The target is the YCII-related domain-containing protein from *Veillonella*, shown here as a sequence that may be one domain of it.

Target sequence: MYTISIKLDMNRIPPEAFEAMREKHHIWYKTYFDAGKFLMFGSRPDNSGESLIIAQGTVEDLEEAVQFDAYYAEQLATYEIREYKVTLFNEAIKNYID

Starting binder, a 93-residue minibinder: SMTLKEYVQKASSLNGEQLVPFFQKLPPPILIVVVFNYGVDLFAEMTPEEREAKKKELFEVLDKLIGKEKAAALLKKLVKEAVKKQNEKDAAQ

Modelled complex:
């Protein structure tokens, strides 16, 4: 089990590219979620450009997935992949899907 | 081994007959992401007339790869975003 922490540099996104880049990013994490690779996606509510993914697979598979994010391709974000051993999980997290 | 930019650039150099086998080799999540990025960038530089002709061509490619329903949905999304990108680019000038 892995987390992927994403820190987007909002100040470096050209205003004329903002919406298109956001939709490319949305398609990326939605596609990997639908494929079962990403188990959760969320962003900080303060609009800081920080996001968290919970993912499964190998670190090599996740490093590959990250390179297909449009923000990665444009060098607009940093990504940190960390492994976790899951000890406890509570399904109440579903109550926070917005 | 190839990056998103390299895949998009390669796809942009291919005709329709070459695109089908090229996309068929991609794992499903990579295929969808590459097609979306390729399509948005491609259609954002086209006139409405060029866009309609290319839309029909790309639909035939995607139908072979992911089926009619998914092809139509993906194509609709990428055309919408390409038009937004073109409008935002025009407004910034």
């Amino acid at each position: 089990m892995y987390t992927i922490s994403i820190k987007l540099d909002m100040n470096r996104i050209p205003p004329e590219a903002f919406e298109a880049m956001r939709e490319k990013h949305h398609i990326w994490y939605k596609t990997y979620f639908d494929a079962g690779k990403f188990l959760m996606f969320g962003s900080r509510p303060d609009n800081s450009g920080e996001s968290l993914i919970i993912a499964q697979g190998t670190v090599e598979d996740l490093e590959e997935a990250v390179q297909f994010d449009a923000y990665y391709a444009e060098q607009l974000a940093t990504y940190e992949i960390r492994e976790y051993k899951v000890t406890l999980f509570n399904e109440a997290i579903k109550n926070y899907i917005d | 081994s190839m990056t998103l930019k390299e895949y998009v650039q390669k796809a942009s150099s291919l005709n329709g007959e070459q695109l089908v086998p090229f996309f068929q080799k991609l794992p499903p999540p990579i295929l969808i992401v590459v097609v979306f990025n390729y399509g948005v960038d491609l259609f954002a530089e086209m006139t409405p007339e060029e866009r309609e002709a290319k839309k029909k061509e790309l639909f035939e490619v995607l139908d072979k790869l992911i089926g009619k329903e998914k092809a139509a949905a993906l194509l609709k999304k990428l055309v919408k975003e390409a038009v937004k990108k073109q409008n935002e680019k025009d407004a910034a000038q």

Every structure and every effect on binding described here is computed by a structural model; the effects are likely, but none has been verified by measurement.

Step 1 makes three swaps in the binder: L4T on helix 1, P29I and N37Q on helix 3. Leu4 packs against the target's Phe68 and Ala73, Pro29 against its Tyr32, and Asn37 against its Lys24. What happens to binding?

Prediction: the variant is expected to be a weaker binder, so the starting design remains the running best. Thr4 hydrogen-bonds to the backbone of Phe68 but loses Ala73, while Ile29 adds Thr31 and Ala35 and Gln37 keeps Lys24. The smaller, more polar Thr4 may cost nonpolar contact, though the three swaps are not separated.

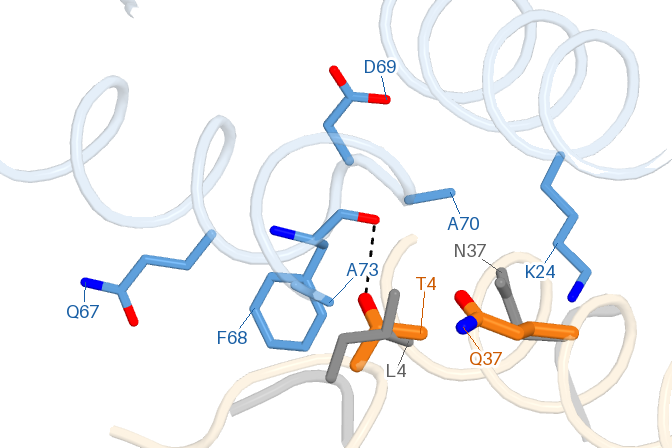
Binder swaps L4T and N37Q are shown near target residues Phe68, Ala73 and Lys24, with old side chains in gray, new ones in orange and the target in blue. Each close-up shows one of several predicted models, with close polar atoms joined by dashes; only those that persist from model to model count as bonds in the text.

Step 2 combines T3H, I30F and E81Q. Thr3 only grazes the target's Phe68, and Ile30 packs on that same ring. Glu81, on helix 5, lies against the target's Glu23, an uncomfortable pairing of like charges. Does removing that charge, alongside the other two swaps, help?

Prediction: affinity falls sharply, and the running best is unchanged. The model finds no dependable placement for this variant, so there are no new contacts to read. Phenylalanine may be too bulky for position 30, but nothing here isolates it.

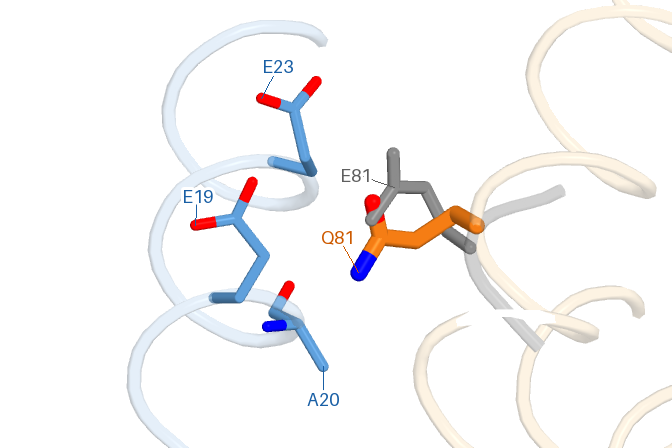
Binder swap E81Q is shown beside target residues Glu19, Ala20 and Glu23.

Step 3 tries L4M, V34F and D41E. Leu4 covers the target's Phe68 and Ala73, Val34 also packs on Phe68, and Asp41 forms a salt bridge with Lys24. All three swaps keep the general character of the side chain. Is that enough?

Prediction: this is expected to be a much weaker binder than the running best, which stays in place. Again no trustworthy placement emerges. The larger Phe34 may crowd the interface, although either of its companions could also contribute.

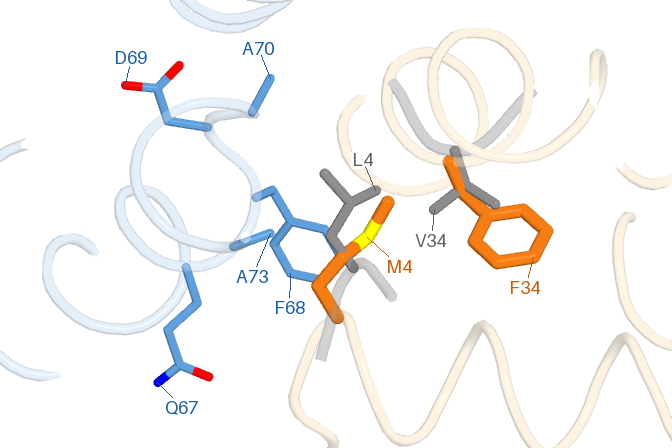
Binder swaps L4M and V34F are shown near target residues Phe68, Ala70 and Ala73.

Step 4 brings in V8Q, V33I and G39I. Val33 packs on the target's Trp28, Thr31 and Phe68; Val8 and Gly39 have no steady target contact. Can the helices take these side chains?

Prediction: predicted affinity drops a long way, and the running best holds. The model cannot place the variant reliably. Since Gly39 has no side chain of its own, a bulky isoleucine there may disturb the binder's internal packing; the other swaps remain possible causes.

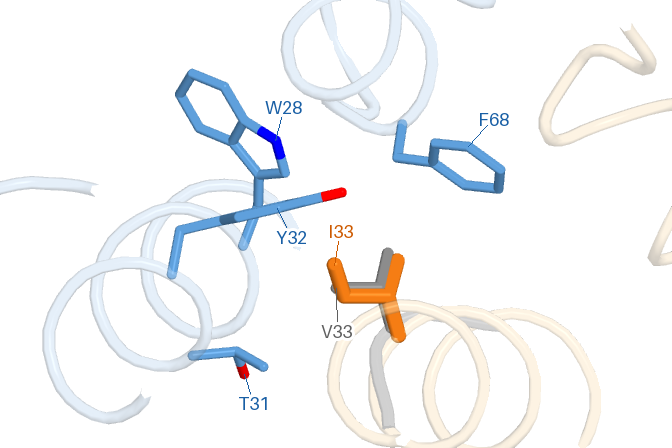
Binder swap V33I is shown near target residues Trp28, Thr31, Tyr32 and Phe68.

Step 5 makes I32V, N37L and E88D. Ile32 packs on the target's Thr31, Asn37 on its Lys24, and Glu88, near the binder's end, on its Glu19. How much do such modest changes matter?

Prediction: a great deal, it seems. The variant is expected to bind far more weakly and is not carried forward. With no settled placement to examine, the contacts do not explain why.

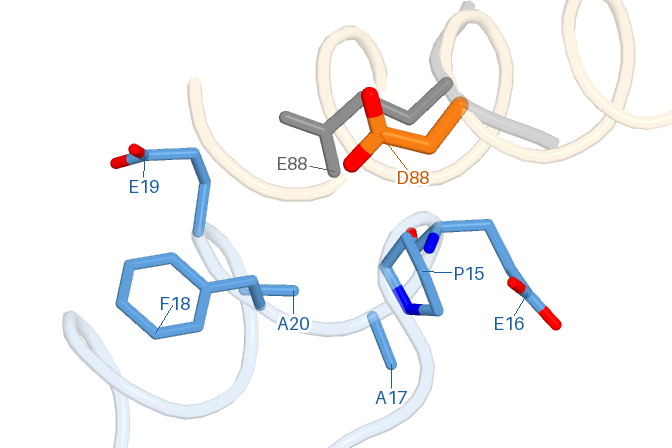
Binder swap E88D, with the variant laid onto the earlier design's pose, is shown near target residues Glu16, Glu19 and Ala20.

Step 6 swaps Y7D, V33Y and F36K. Tyr7 packs on the target's Phe68, Val33 on Trp28, Thr31 and Phe68, and Phe36 on Glu23, Lys24 and Ile27. Which matters more here, charge or nonpolar surface?

Prediction: the running best is kept, because this variant is expected to be a far weaker binder. It also sits differently on the target: Asp7 just reaches Lys24, Tyr33 packs on Ile27, and Lys36 has no steady contact. Charged side chains in place of two aromatic ones probably give up nonpolar contact.

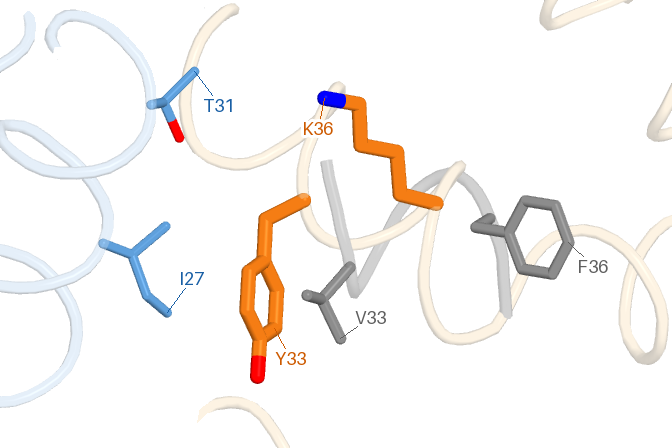
Binder swaps V33Y and F36K, with the old binder laid onto the new pose, are shown near target residues Ile27 and Thr31.

Step 7 joins I32M, E81D and E88A. Ile32 packs on the target's Thr31, while Glu81 and Glu88 lie against its acidic Glu23 and Glu19. Does trimming the two glutamates pay?

Prediction: predicted affinity falls steeply, leaving the running best as it was. There is no reliable placement, so the contacts cannot say which swap is responsible.

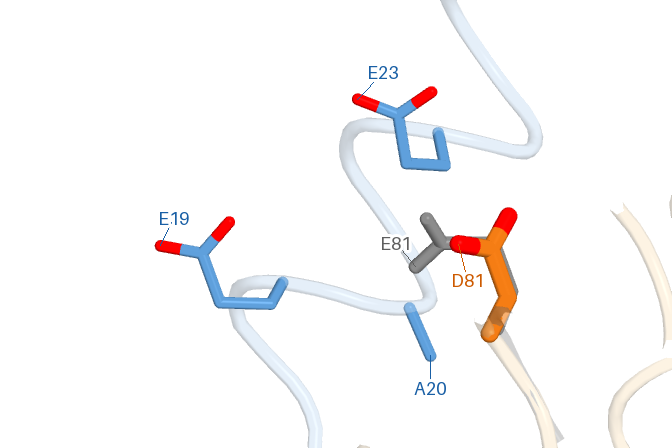
Binder swap E81D, with the variant laid onto the earlier design's pose, is shown near target residues Glu19, Ala20 and Glu23.

Step 8 tests L4F, K5H and E88D. Leu4 packs on the target's Phe68 and Ala73, Lys5 packs on Ala73 and forms a salt bridge with Glu74, and Glu88 packs on Glu19. Can aromatic rings serve at positions 4 and 5?

Prediction: the variant is expected to be a much weaker binder, and the running best survives. Phe4 keeps both of its contacts, and His5 still packs on Ala73 while hydrogen-bonding to its backbone. Asp88 only skims Glu16, Lys84 gains Glu19, and Lys85 loses Ala20. One plausible cost is the missing salt bridge to Glu74, since histidine is mostly uncharged.

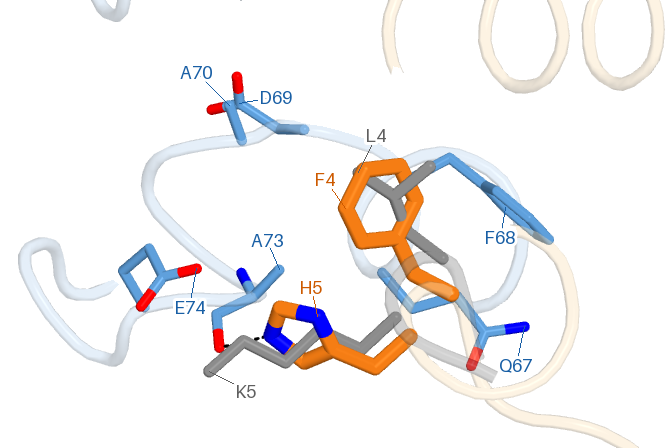
Binder swaps L4F and K5H are shown near target residues Phe68, Ala73 and Glu74.

Step 9 moves away from the interface with K25E on helix 2, L42A on helix 3 and K70E on helix 5. None of the old residues has a steady target contact. Can such swaps matter at all?

Prediction: predicted affinity rises, and this variant becomes the running best, carrying Glu25, Ala42 and Glu70 forward. The new residues do not touch the target steadily either, so the contacts do not explain the gain. It may come through the binder's own fold.

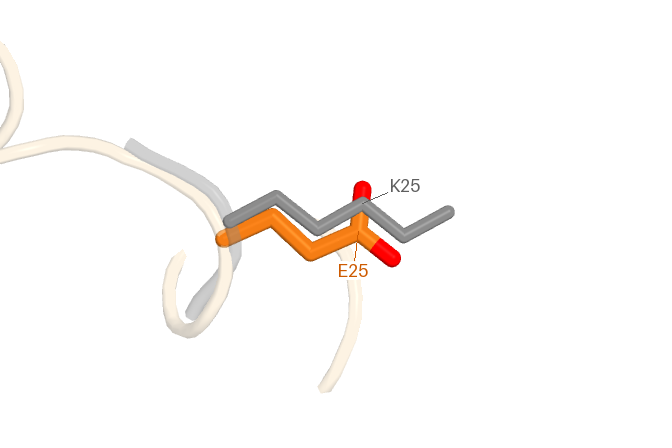
Binder swap K25E is shown, with no target residue close enough to be drawn.

Step 10 adds Q18E, G39V and F59Y to the new running best. Gln18, Gly39 and Phe59 all lack steady target contacts. Is this another place where distant swaps are useful?

Prediction: no; it is expected to bind far more weakly, and the running best stays. None of the new side chains gains a steady contact. Valine's added bulk at Gly39 may upset the binder's packing, but the swaps are not separated.

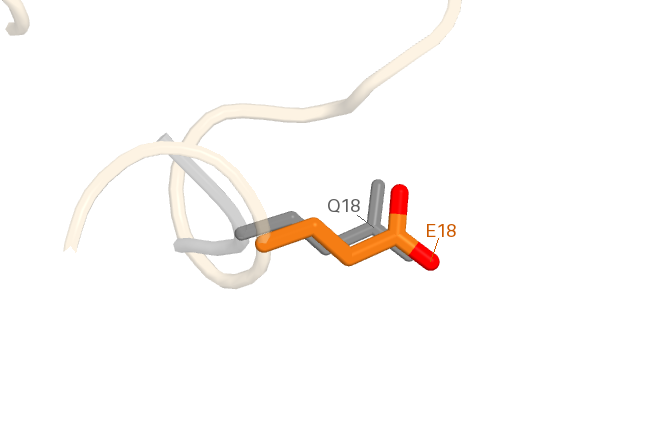
Binder swap Q18E is shown, with no target residue close enough to be drawn.

Step 11 places Q9E and S12N on helix 1 and G39V on helix 3. Again, none of the old residues steadily meets the target. What follows?

Prediction: a large fall in predicted affinity, so nothing is carried forward. The swapped residues still make no steady contact, yet Lys77 of the binder gains a salt bridge with the target's Glu23 and a hydrogen bond to its His26. Those additions evidently do not offset the loss, which may again involve bulk at position 39.

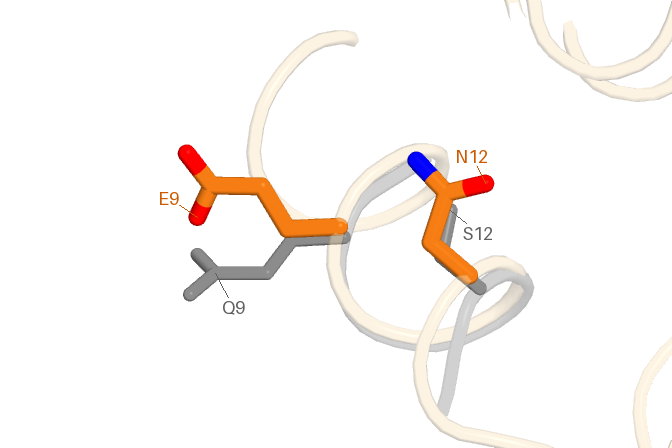
Binder swaps Q9E and S12N are shown, with no target residue close enough to be drawn.

Step 12 tries Q9K, L74K and K80E, three positions without steady target contact. Leu74 is a nonpolar residue on helix 5. Does it tolerate a charge?

Prediction: the trio is expected to be a far weaker binder, and the running best remains. No dependable placement is found. A charged lysine at position 74 may weaken nonpolar packing inside the binder, though its partners are not ruled out.

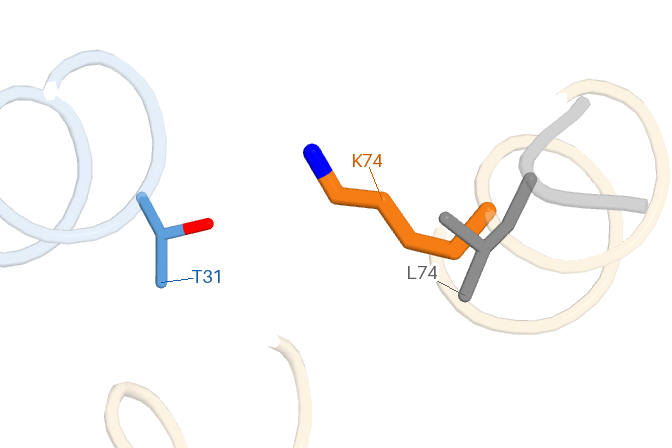
Binder swap L74K is shown near target residue Thr31.

Step 13 makes L4I, K77W and E88N. Leu4 packs on the target's Phe68 and Ala73, and Lys77 lightly touches Ile27. Glu88 now packs on Glu16 and sits close to the like-charged Glu19. Is this a better fit?

Prediction: predicted affinity falls heavily, and the running best is retained. The model offers no firm placement. Tryptophan, far bulkier than lysine, may not fit at position 77, but that is only one candidate among three.

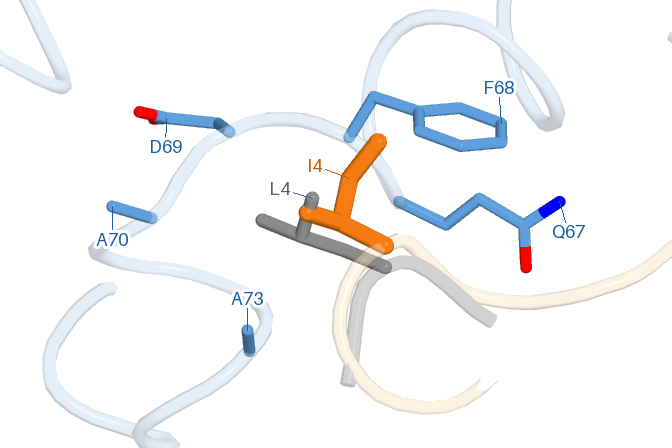
Binder swap L4I, with the variant laid onto the earlier design's pose, is shown near target residues Phe68, Ala70 and Ala73.

Step 14 combines Y7Q, V34A and F36Q. Tyr7 and Val34 pack on the target's Phe68, and Phe36 packs on Glu23, Lys24 and Ile27. How much of this nonpolar surface can be spared?

Prediction: little, apparently, as the variant is expected to bind much more weakly and the running best stands. No reliable placement is left. Two polar side chains and one smaller one probably remove too much nonpolar contact.

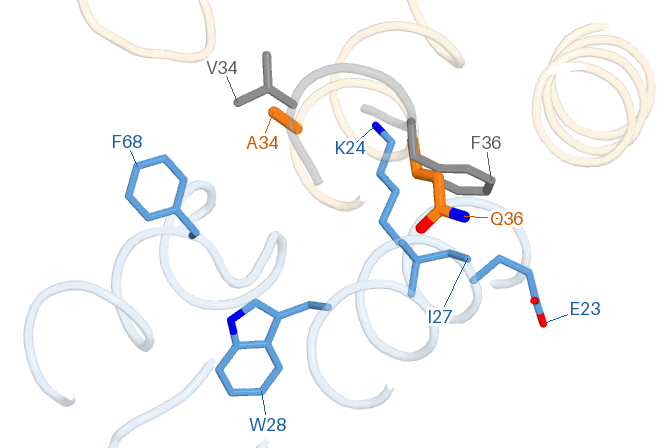
Binder swaps F36Q and V34A, with the variant laid onto the earlier design's pose, are shown near target residues Lys24, Ile27 and Phe68.

Step 15 turns three positions aromatic: L4W, K5F and N37Y. Leu4 packs on the target's Phe68 and Ala73. Lys5 packs on Ala73, hydrogen-bonds to its backbone and pairs with Glu74, while Asn37 packs on Lys24. Do larger rings grip better?

Prediction: the running best is not displaced; predicted affinity is far lower. The placement is again unsettled. Phe5 cannot form a salt bridge with Glu74, which may be part of the cost.

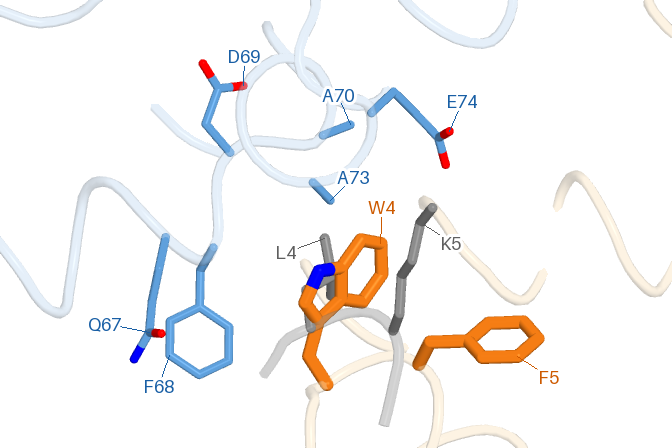
Binder swaps L4W and K5F, with the variant laid onto the earlier design's pose, are shown near target residues Phe68, Ala73 and Glu74.

Step 16 uses I66P in a loop, with L74I and K84E on helix 5. Ile66 and Leu74 have no steady target contact, but Lys84 forms a salt bridge with the target's Glu19. Is that bridge worth keeping?

Prediction: the variant is expected to be a stronger binder and becomes the running best. Glu84 makes no steady contact, but Lys85 now forms salt bridges with Glu19 and Glu23, and Leu78 packs on Ile27. Glu81 no longer crowds Glu23, nor Lys85 the target's Lys24. Better charge pairing through Lys85 may explain the gain, though the swaps arrive together.

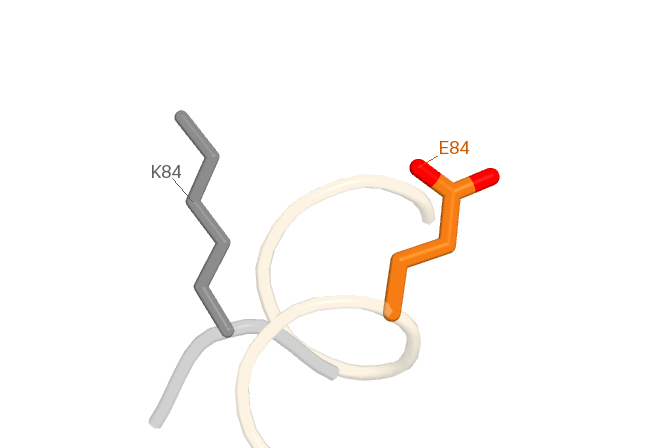
Binder swap K84E is shown with the old binder laid onto the new pose and no target residue close enough to be drawn.

This last variant is the overall best, and it is expected to be a far stronger binder than the starting design. It carries K25E, L42A, I66P, K70E, L74I and K84E.

Final binder: SMTLKEYVQKASSLNGEQLVPFFQELPPPILIVVVFNYGVDAFAEMTPEEREAKKKELFEVLDKLPGKEEAAAILKKLVKEAVEKQNEKDAAQ

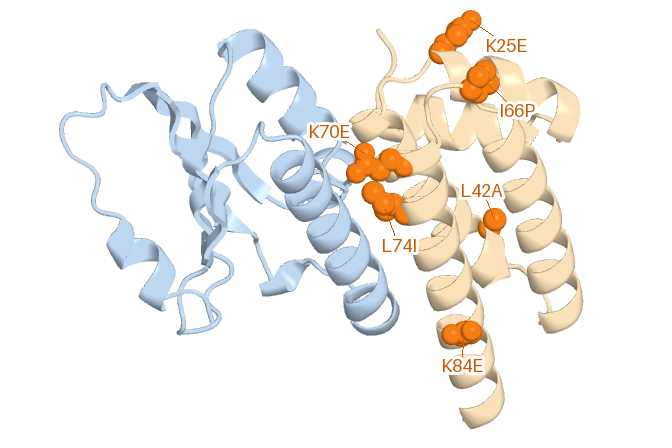
The whole final complex is shown with the target in pale blue, the binder in pale orange and the side chains that differ from the start as orange spheres.

What does this target want from a binder? The predictions favor a nonpolar face on helices 1 and 3. Leu4, Tyr7, Ile30, Val33 and Val34 gather around the target's Phe68, while Ile32 meets Thr31 and Phe36 reaches Ile27. No replacement tried at these positions appears in an improved design, whether larger, smaller or polar, but each came with other swaps, so the blame stays shared.

Charge should complement the target. Lys5 suits Glu74, Lys85 suits Glu19 and Glu23, and Asp41 suits Lys24. Lys84 can evidently be given up when Lys85 takes over the pairing. Acidic side chains facing the target's glutamates look unhelpful in principle, yet removing them never brought a gain by itself that could be isolated.

Away from the interface, the predictions favor leaving Gly39 alone: isoleucine once and valine twice all sit in much weaker variants, always in company. Position 74 appears in a weaker variant as lysine and in a stronger one as isoleucine, which hints at a nonpolar preference. Both improvements include swaps far from the target, so the binder's own fold deserves as much care as its contacts.